A site made mostly of loops asks a binder to do two things at once: cover exposed tyrosine and leucine side chains, and make up for the water it strips from backbone and charged groups. The target here is a CARDB domain-containing protein from Enterobacteriaceae, and its partner is a helical minibinder of 92 residues. All structures and effects on binding are a prediction model's estimates, presumably reasonable but not measured.

Target sequence: MDAVIQVVVDVNAAENELYGTMSVKNLGKVPVYVDVRYIPQGKYLSSDPLHVVCDGKNIRFSGSRYNLGRGEYYKIEPGESEVSGNVELARNYLIPPGNHNCNFYMNVWATTDPVVINDDRAADFFETRSNVFNLEVNNSHYEKVYNENH

Starting binder sequence: MEEFFEVFKESLENVKETGEIDEEFVFRKLKEKGVDVKKFPIGVFDSFMVHLSFALESLLRNGDFDIDAYVKEFRENVEEIERNAAARAARR

Predicted starting complex, target first:
């Protein structure tokens, strides 16, 4: 239709850290609105945007979720993108110690209705699923915490 | 912007004293300092509350946290958010 987005999740392991980037590109003909929590601008998550599945098991989000005042939305014009910062994931998705095969993806709900984002009423949201990013992960965050408690 | 970071530091001190995050305290202090969080780039105030939650988690787990370290980390995160916002504005 007139509203089409592309959602991309990319995950990279660097040293003992796990980072992700999330982006949304508007491939359609009209502006779309996407909740800012899908595309974090800083180093850390404030919500649970990802589905993380390691060795066939769901990894639940761990941490505080803050709904910080009013909901905020990116307005993404046709042909434009919004891209996250380089977001630390291991703090919130507590993958067990050792090596694991993990899949990362997200489902983004977007709307073309600017009245909804200003009025908090129900809207015509459409869902788009990202790629599934596969990575072998060695989560030293758990190992460090485990060692500190023994 | 220095008033904003001052409020963050005061909020961390309040977390350490009370063992909880007091949102009314945060908004009262922001008002007292004349800080309007709605004028900040997307994600800045989210970062404020996320870093308070990190400090509270450390307090509950370890019995303490380093106020100056959390202020430094929060400032660095805000600076990154501001750089990203400037980059987005330059593209338009």
């Amino acid at each position: 239709m007139d509203a089409v987005i592309q959602v991309v999740v990319d995950v990279n392991a660097a040293e003992n850290e796990l980072y992700g980037t999330m982006s949304v590109k508007n491939l359609g003909k009209v502006p779309v609105y996407v909740d800012v929590r899908y595309i974090p601008q800083g180093k850390y998550l404030s919500s649970d945007p990802l589905h993380v599945v390691c060795d066939g098991k769901n990894i639940r989000f761990s941490g505080s979720r803050y709904n910080l005042g009013r909901g905020e939305y990116y307005k993404i014009e046709p042909g434009e993108s919004e891209v996250s910062g380089n977001v630390e994931l291991a703090r919130n998705y507590l993958i067990p110690p050792g090596n694991h095969n993990c899949n990362f993806y997200m489902n983004v709900w977007a709307t073309t209705d600017p009245v909804v984002i200003n009025d908090d009423r129900a809207a015509d949201f459409f869902e788009t699923r990202s790629n599934v990013f596969n990575l072998e992960v060695n989560n030293s965050h758990y190992e460090k915490v485990y060692n500190e408690n023994h | 912007m220095e008033e904003f970071f001052e409020v963050f530091k005061e909020s961390l001190e309040n977390v350490k004293e009370t063992g909880e995050i007091d949102e009314e305290f945060v908004f009262r202090k922001l008002k007292e300092k004349g800080v309007d969080v709605k004028k900040f780039p997307i994600g800045v105030f989210d970062s404020f509350m996320v870093h308070l939650s990190f400090a509270l988690e450390s307090l509950l787990r370890n019995g303490d946290f380093d106020i100056d370290a959390y202020v430094k980390e929060f400032r660095e995160n805000v600076e990154e958010i501001e750089r990203n916002a400037a980059a987005r504005a330059a593209r338009r």

Each design is made from and compared with the reference, the best binder up to that point.

## Design 1

The replacements p.His51Arg/p.Glu57Ile are predicted to weaken binding greatly and are dropped. In the reference, binder His51 lies against target Tyr44, while binder Glu57 grazes target Gly63, Ser64 and Arg91. The variant cannot be placed reliably on the target, so the cause stays open.

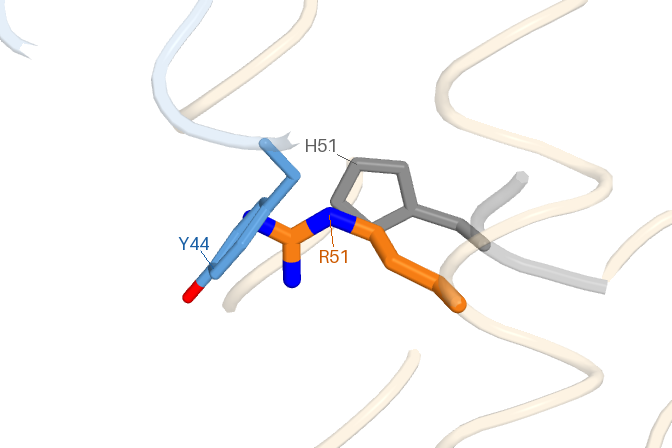
The replacement p.His51Arg beside target Tyr44, with the old side chain gray, the new one orange and the target blue. Each close-up shows one of several predicted models, with close polar atoms joined by dashes; some don't hold up in repeat predictions, and the text doesn't count them.

## Design 2

With p.Ile42Asn/p.Ser53Leu/p.Ile81Ala, the binder is far inferior by the score, and the reference stands. Binder Ile42 originally covers target Val36 and Tyr74, Ser53 meets target Tyr66, and Ile81 rests on target Gln41 and Gly42. No dependable complex emerges. Losing the nonpolar bulk of both isoleucines is a plausible cost.

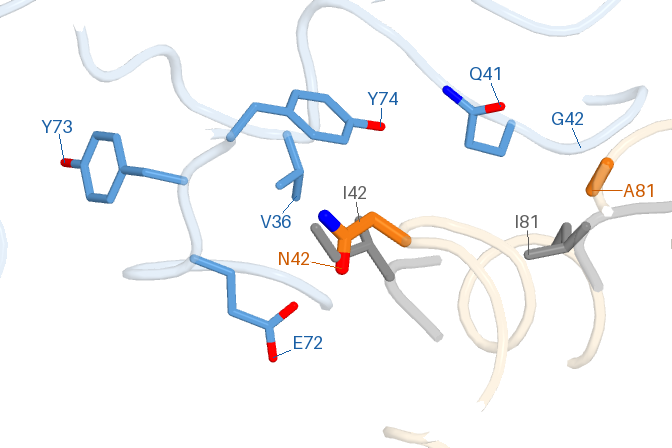
The replacements p.Ile42Asn/p.Ile81Ala with target Val36, Gln41, Gly42 and Tyr74.

## Design 3

On its own, p.Asn77Asp is predicted to strengthen binding greatly and is carried forward. This helix 4 residue keeps its hydrogen bond to the backbone of target Lys43, and its packing shifts from target Gly42 to that lysine. Aspartate adds negative charge at almost the same size, which probably suits both the backbone bond and the nearby amine. Elsewhere, binder Asp46 gains contact with target Ser46 and binder Glu57 forms a salt bridge with target Arg91, while binder Glu73 loses its packing against target Tyr44.

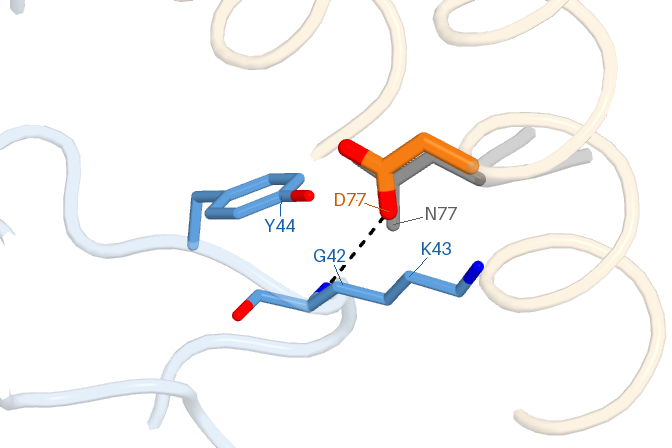
The replacement p.Asn77Asp with target Gly42, Lys43 and Tyr44.

## Design 4

The p.Phe27Met/p.Ser58Glu/p.Tyr70Gln variant is predicted to bind better and becomes the reference. Binder Met27 only brushes target Leu68, where phenylalanine sits more snugly, and positions 58 and 70 have no lasting target contact before or after. Binder Ile21 picks up target Tyr66, and binder Asp77 picks up target Tyr44. The replaced residues' own contacts do not explain the gain.

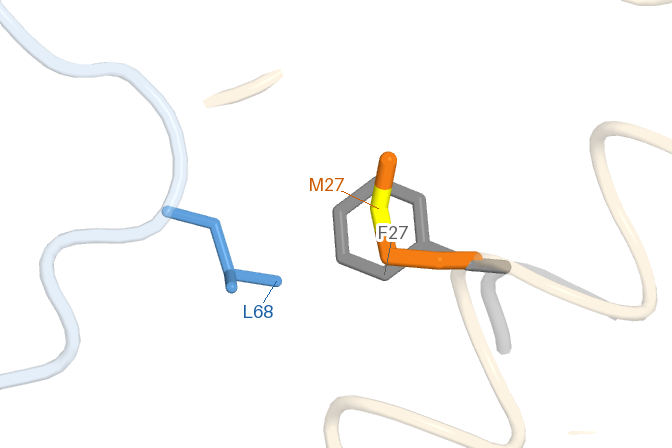
The replacement p.Phe27Met beside target Leu68.

## Design 5

The replacement p.Arg83Lys is predicted to be neutral and is not kept. Both side chains are positive, and neither steadily touches the target.

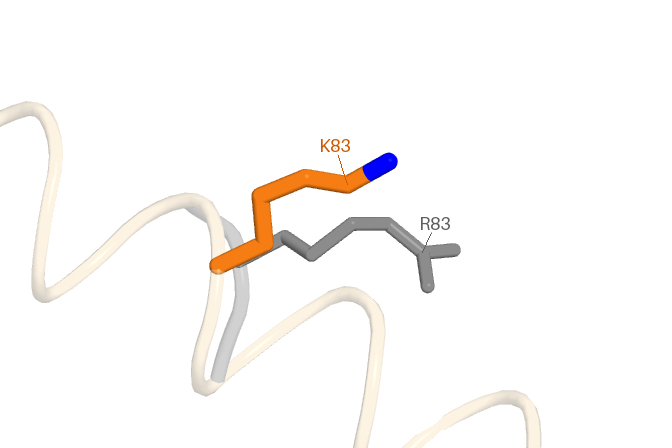
The replacement p.Arg83Lys, with no target residue near enough to draw.

## Design 6

Together, p.Leu56Tyr/p.Ile81Thr are predicted to be deleterious and are set aside. Binder position 56 loses its faint contact with target Tyr66. Binder Thr81 still meets target Gln41 but no longer Gly42, and binder Asp46 loses a salt bridge to target Arg37. The smaller, more polar threonine may cover this loop less well.

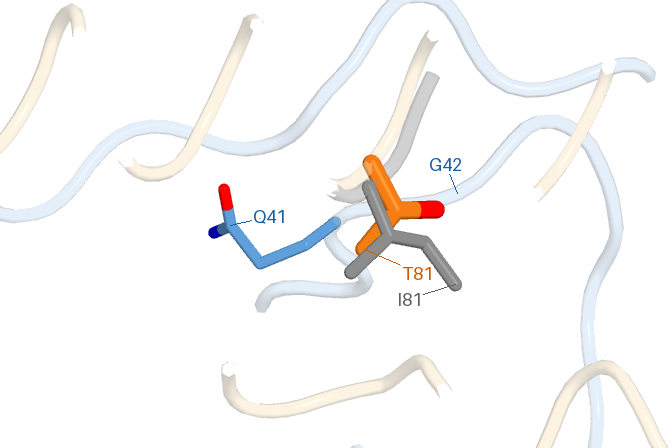
The replacement p.Ile81Thr with target Gln41 and Gly42.

## Design 7

A binder carrying p.Met49Leu/p.Asn84Ser/p.Arg88Val is predicted to bind far worse, so the reference holds. There, binder Met49 lies across target Tyr66 and Leu68, binder Asn84 and Arg88 hydrogen-bond to target Gln41, and Arg88 also pairs with target Glu82. The variant's placement is uncertain, but a valine side chain can supply neither of arginine's polar links.

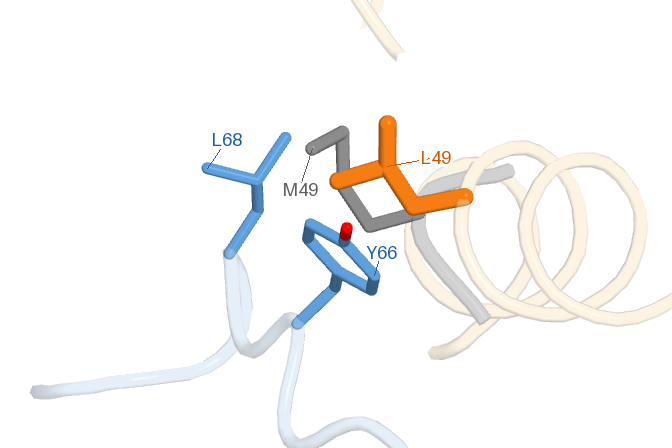
The replacement p.Met49Leu with target Tyr66 and Leu68.

## Design 8

The pair p.Phe74Leu/p.Glu80Tyr is superior by the score, and both replacements enter the reference. Binder position 74 makes no steady target contact either way. Whereas binder Glu80 touches only target Lys43, Tyr80 spreads over target Gly42, Lys43 and Gly85 and hydrogen-bonds to the backbone of target Asn86. Glycines leave backbone open to a flat ring, making tyrosine the likelier contributor, though it is not tested alone. Binder Met27 and Arg88 also gain packing, while binder Ile21 and Asp77 lose some.

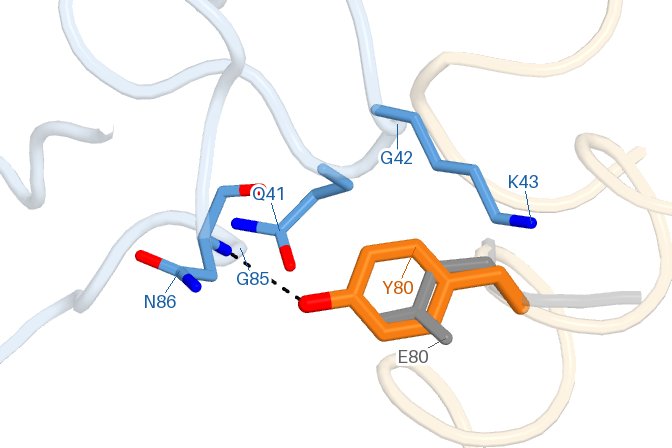
The replacement p.Glu80Tyr with target Gly42, Lys43, Gly85 and Asn86.

## Design 9

Combining p.Met49Arg/p.Asp77Glu is predicted to be strongly deleterious, and neither is retained. Binder Arg49 hydrogen-bonds to the backbone of target Leu68 and Arg70, but gives up methionine's packing on target Tyr66 and brings positive charge near target Arg37. Binder Glu77 keeps the bond to target Lys43 and also reaches target Gly42 and Tyr44, while binder Asn84 loses its bond to target Gln41. Repulsion at position 49 may be responsible, as may the longer acid.

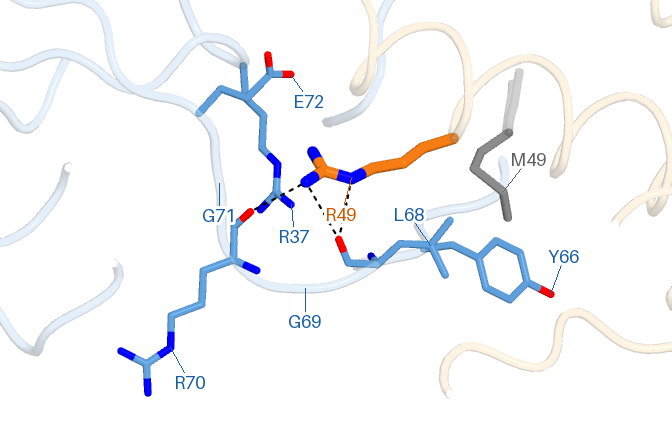
The replacement p.Met49Arg with target Arg37, Tyr66, Leu68 and Arg70.

## Design 10

The set p.Met27Arg/p.Glu58Tyr/p.Tyr80Glu is far inferior by the score and is discarded. Binder Arg27 leaves target Leu68 and only skims target Gly69, and binder position 58 still has no steady partner. Binder Glu80 keeps just target Lys43. Lost coverage of the target's leucine and glycines probably contributes.

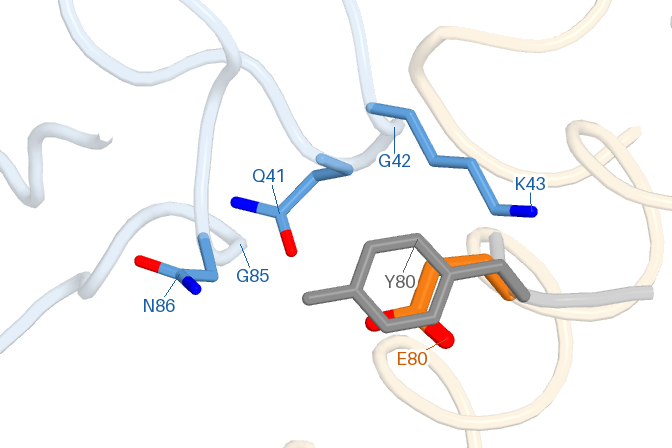
The replacement p.Tyr80Glu with target Gly42, Lys43, Gly85 and Asn86.

## Design 11

With p.Ile42Ser/p.His51Leu/p.Phe54Leu, binding is predicted to weaken sharply, leaving the reference unchanged. Both new leucines keep their predecessors' partners: target Tyr44 for each, plus target Arg91 for position 54. Binder Ser42 trades packing on target Val36 and Tyr74 for a hydrogen bond to target Glu72, and binder Met27 slips off target Leu68. The new bond seems a poor return for uncovering a nonpolar patch.

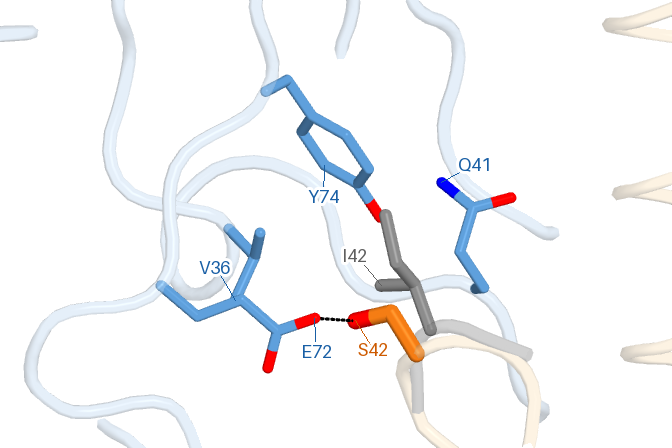
The replacement p.Ile42Ser with target Val36, Glu72 and Tyr74.

## Design 12

The p.Met49Asp/p.Phe54Tyr/p.Arg88Lys variant is predicted to bind much worse and is not adopted. Binder Asp49 adds a hydrogen bond to target Asn67, Tyr54 to target Asn92, and Lys88 to target Gln41 and Val83. The lysine preserves the salt bridge to target Glu82 but loses contact with target Tyr74. Aspartate now holds a charge against target Tyr66 and Leu68, where the cost of shedding water may outweigh the added bonds.

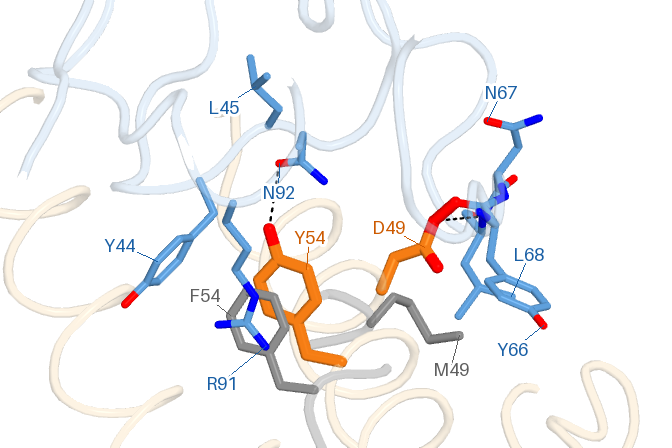
The replacements p.Met49Asp/p.Phe54Tyr with target Tyr44, Tyr66, Asn67, Leu68 and Asn92.

## Design 13

Introducing p.Phe54His/p.Tyr80Glu/p.Asn84Arg is predicted to weaken binding, and the reference remains. Binder His54 stays against target Tyr44 and Arg91, adding a hydrogen bond to the latter. Binder Arg84 bonds to target Gln41 and, unlike asparagine, to the backbone of target Val83 and Ser84. Binder Glu80, however, holds none of tyrosine's contacts, a loss the new bonds may fail to offset.

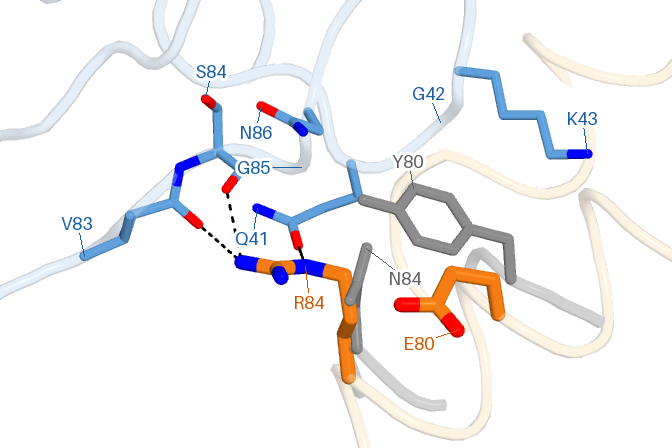
The replacements p.Tyr80Glu/p.Asn84Arg with target Gln41, Lys43, Val83, Ser84 and Gly85.

## Design 14

By the score, p.Glu76Gln is about level with the reference, and it is left out. Either side chain only grazes target Lys43, so this charge appears to matter little.

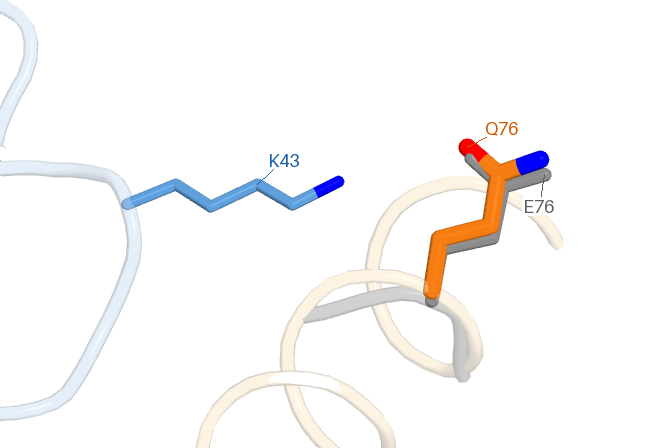
The replacement p.Glu76Gln beside target Lys43.

## Design 15

The replacement p.Glu57Asp is predicted to leave binding essentially unchanged and is not carried forward. The shorter acid loses the salt bridge to target Arg91, suggesting that this pairing adds little.

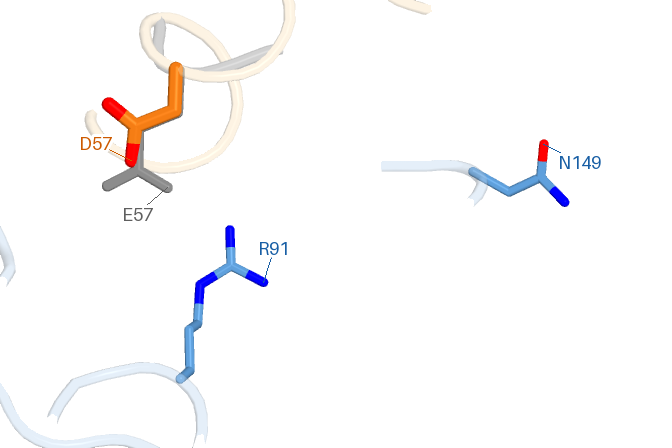
The replacement p.Glu57Asp with target Arg91 and Asn149.

## The resulting binder

Design 8 is the best overall and is predicted to bind far better than the start, with a confidently modelled interface. It carries p.Phe27Met/p.Ser58Glu/p.Tyr70Gln/p.Phe74Leu/p.Asn77Asp/p.Glu80Tyr.

Final binder sequence: MEEFFEVFKESLENVKETGEIDEEFVMRKLKEKGVDVKKFPIGVFDSFMVHLSFALEELLRNGDFDIDAQVKELREDVEYIERNAAARAARR

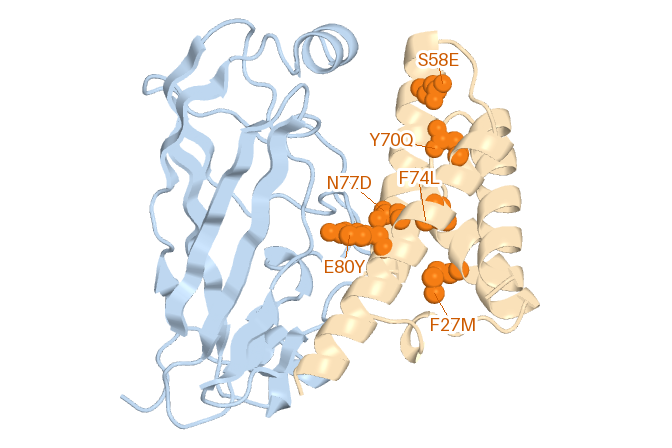
The whole final complex, with the target pale blue, the binder pale orange and side chains that differ from the start as orange spheres.

## What the target wants

Along binder helix 4, the predictions favor aspartate at 77 beside target Lys43, the only gain traced to a single replacement. They also favor tyrosine at 80 over target Gly42 and Gly85, isoleucine at 81 on target Gln41 and Gly42, asparagine at 84 for the backbone of target Gln41, and arginine at 88 beside target Tyr74 and Glu82.

Elsewhere they favor uncharged coverage: binder Ile42 on target Val36 and Tyr74, binder Met49 on target Tyr66 and Leu68, and the rings of binder His51 and Phe54 on target Tyr44. Apart from Asp77, these preferences are inferred from combined replacements. Binder positions 57, 76 and 83 tolerate conservative changes. The predictions argue against charge at 49, small polar residues at 42, shrinking 81, and giving up packing for extra hydrogen bonds.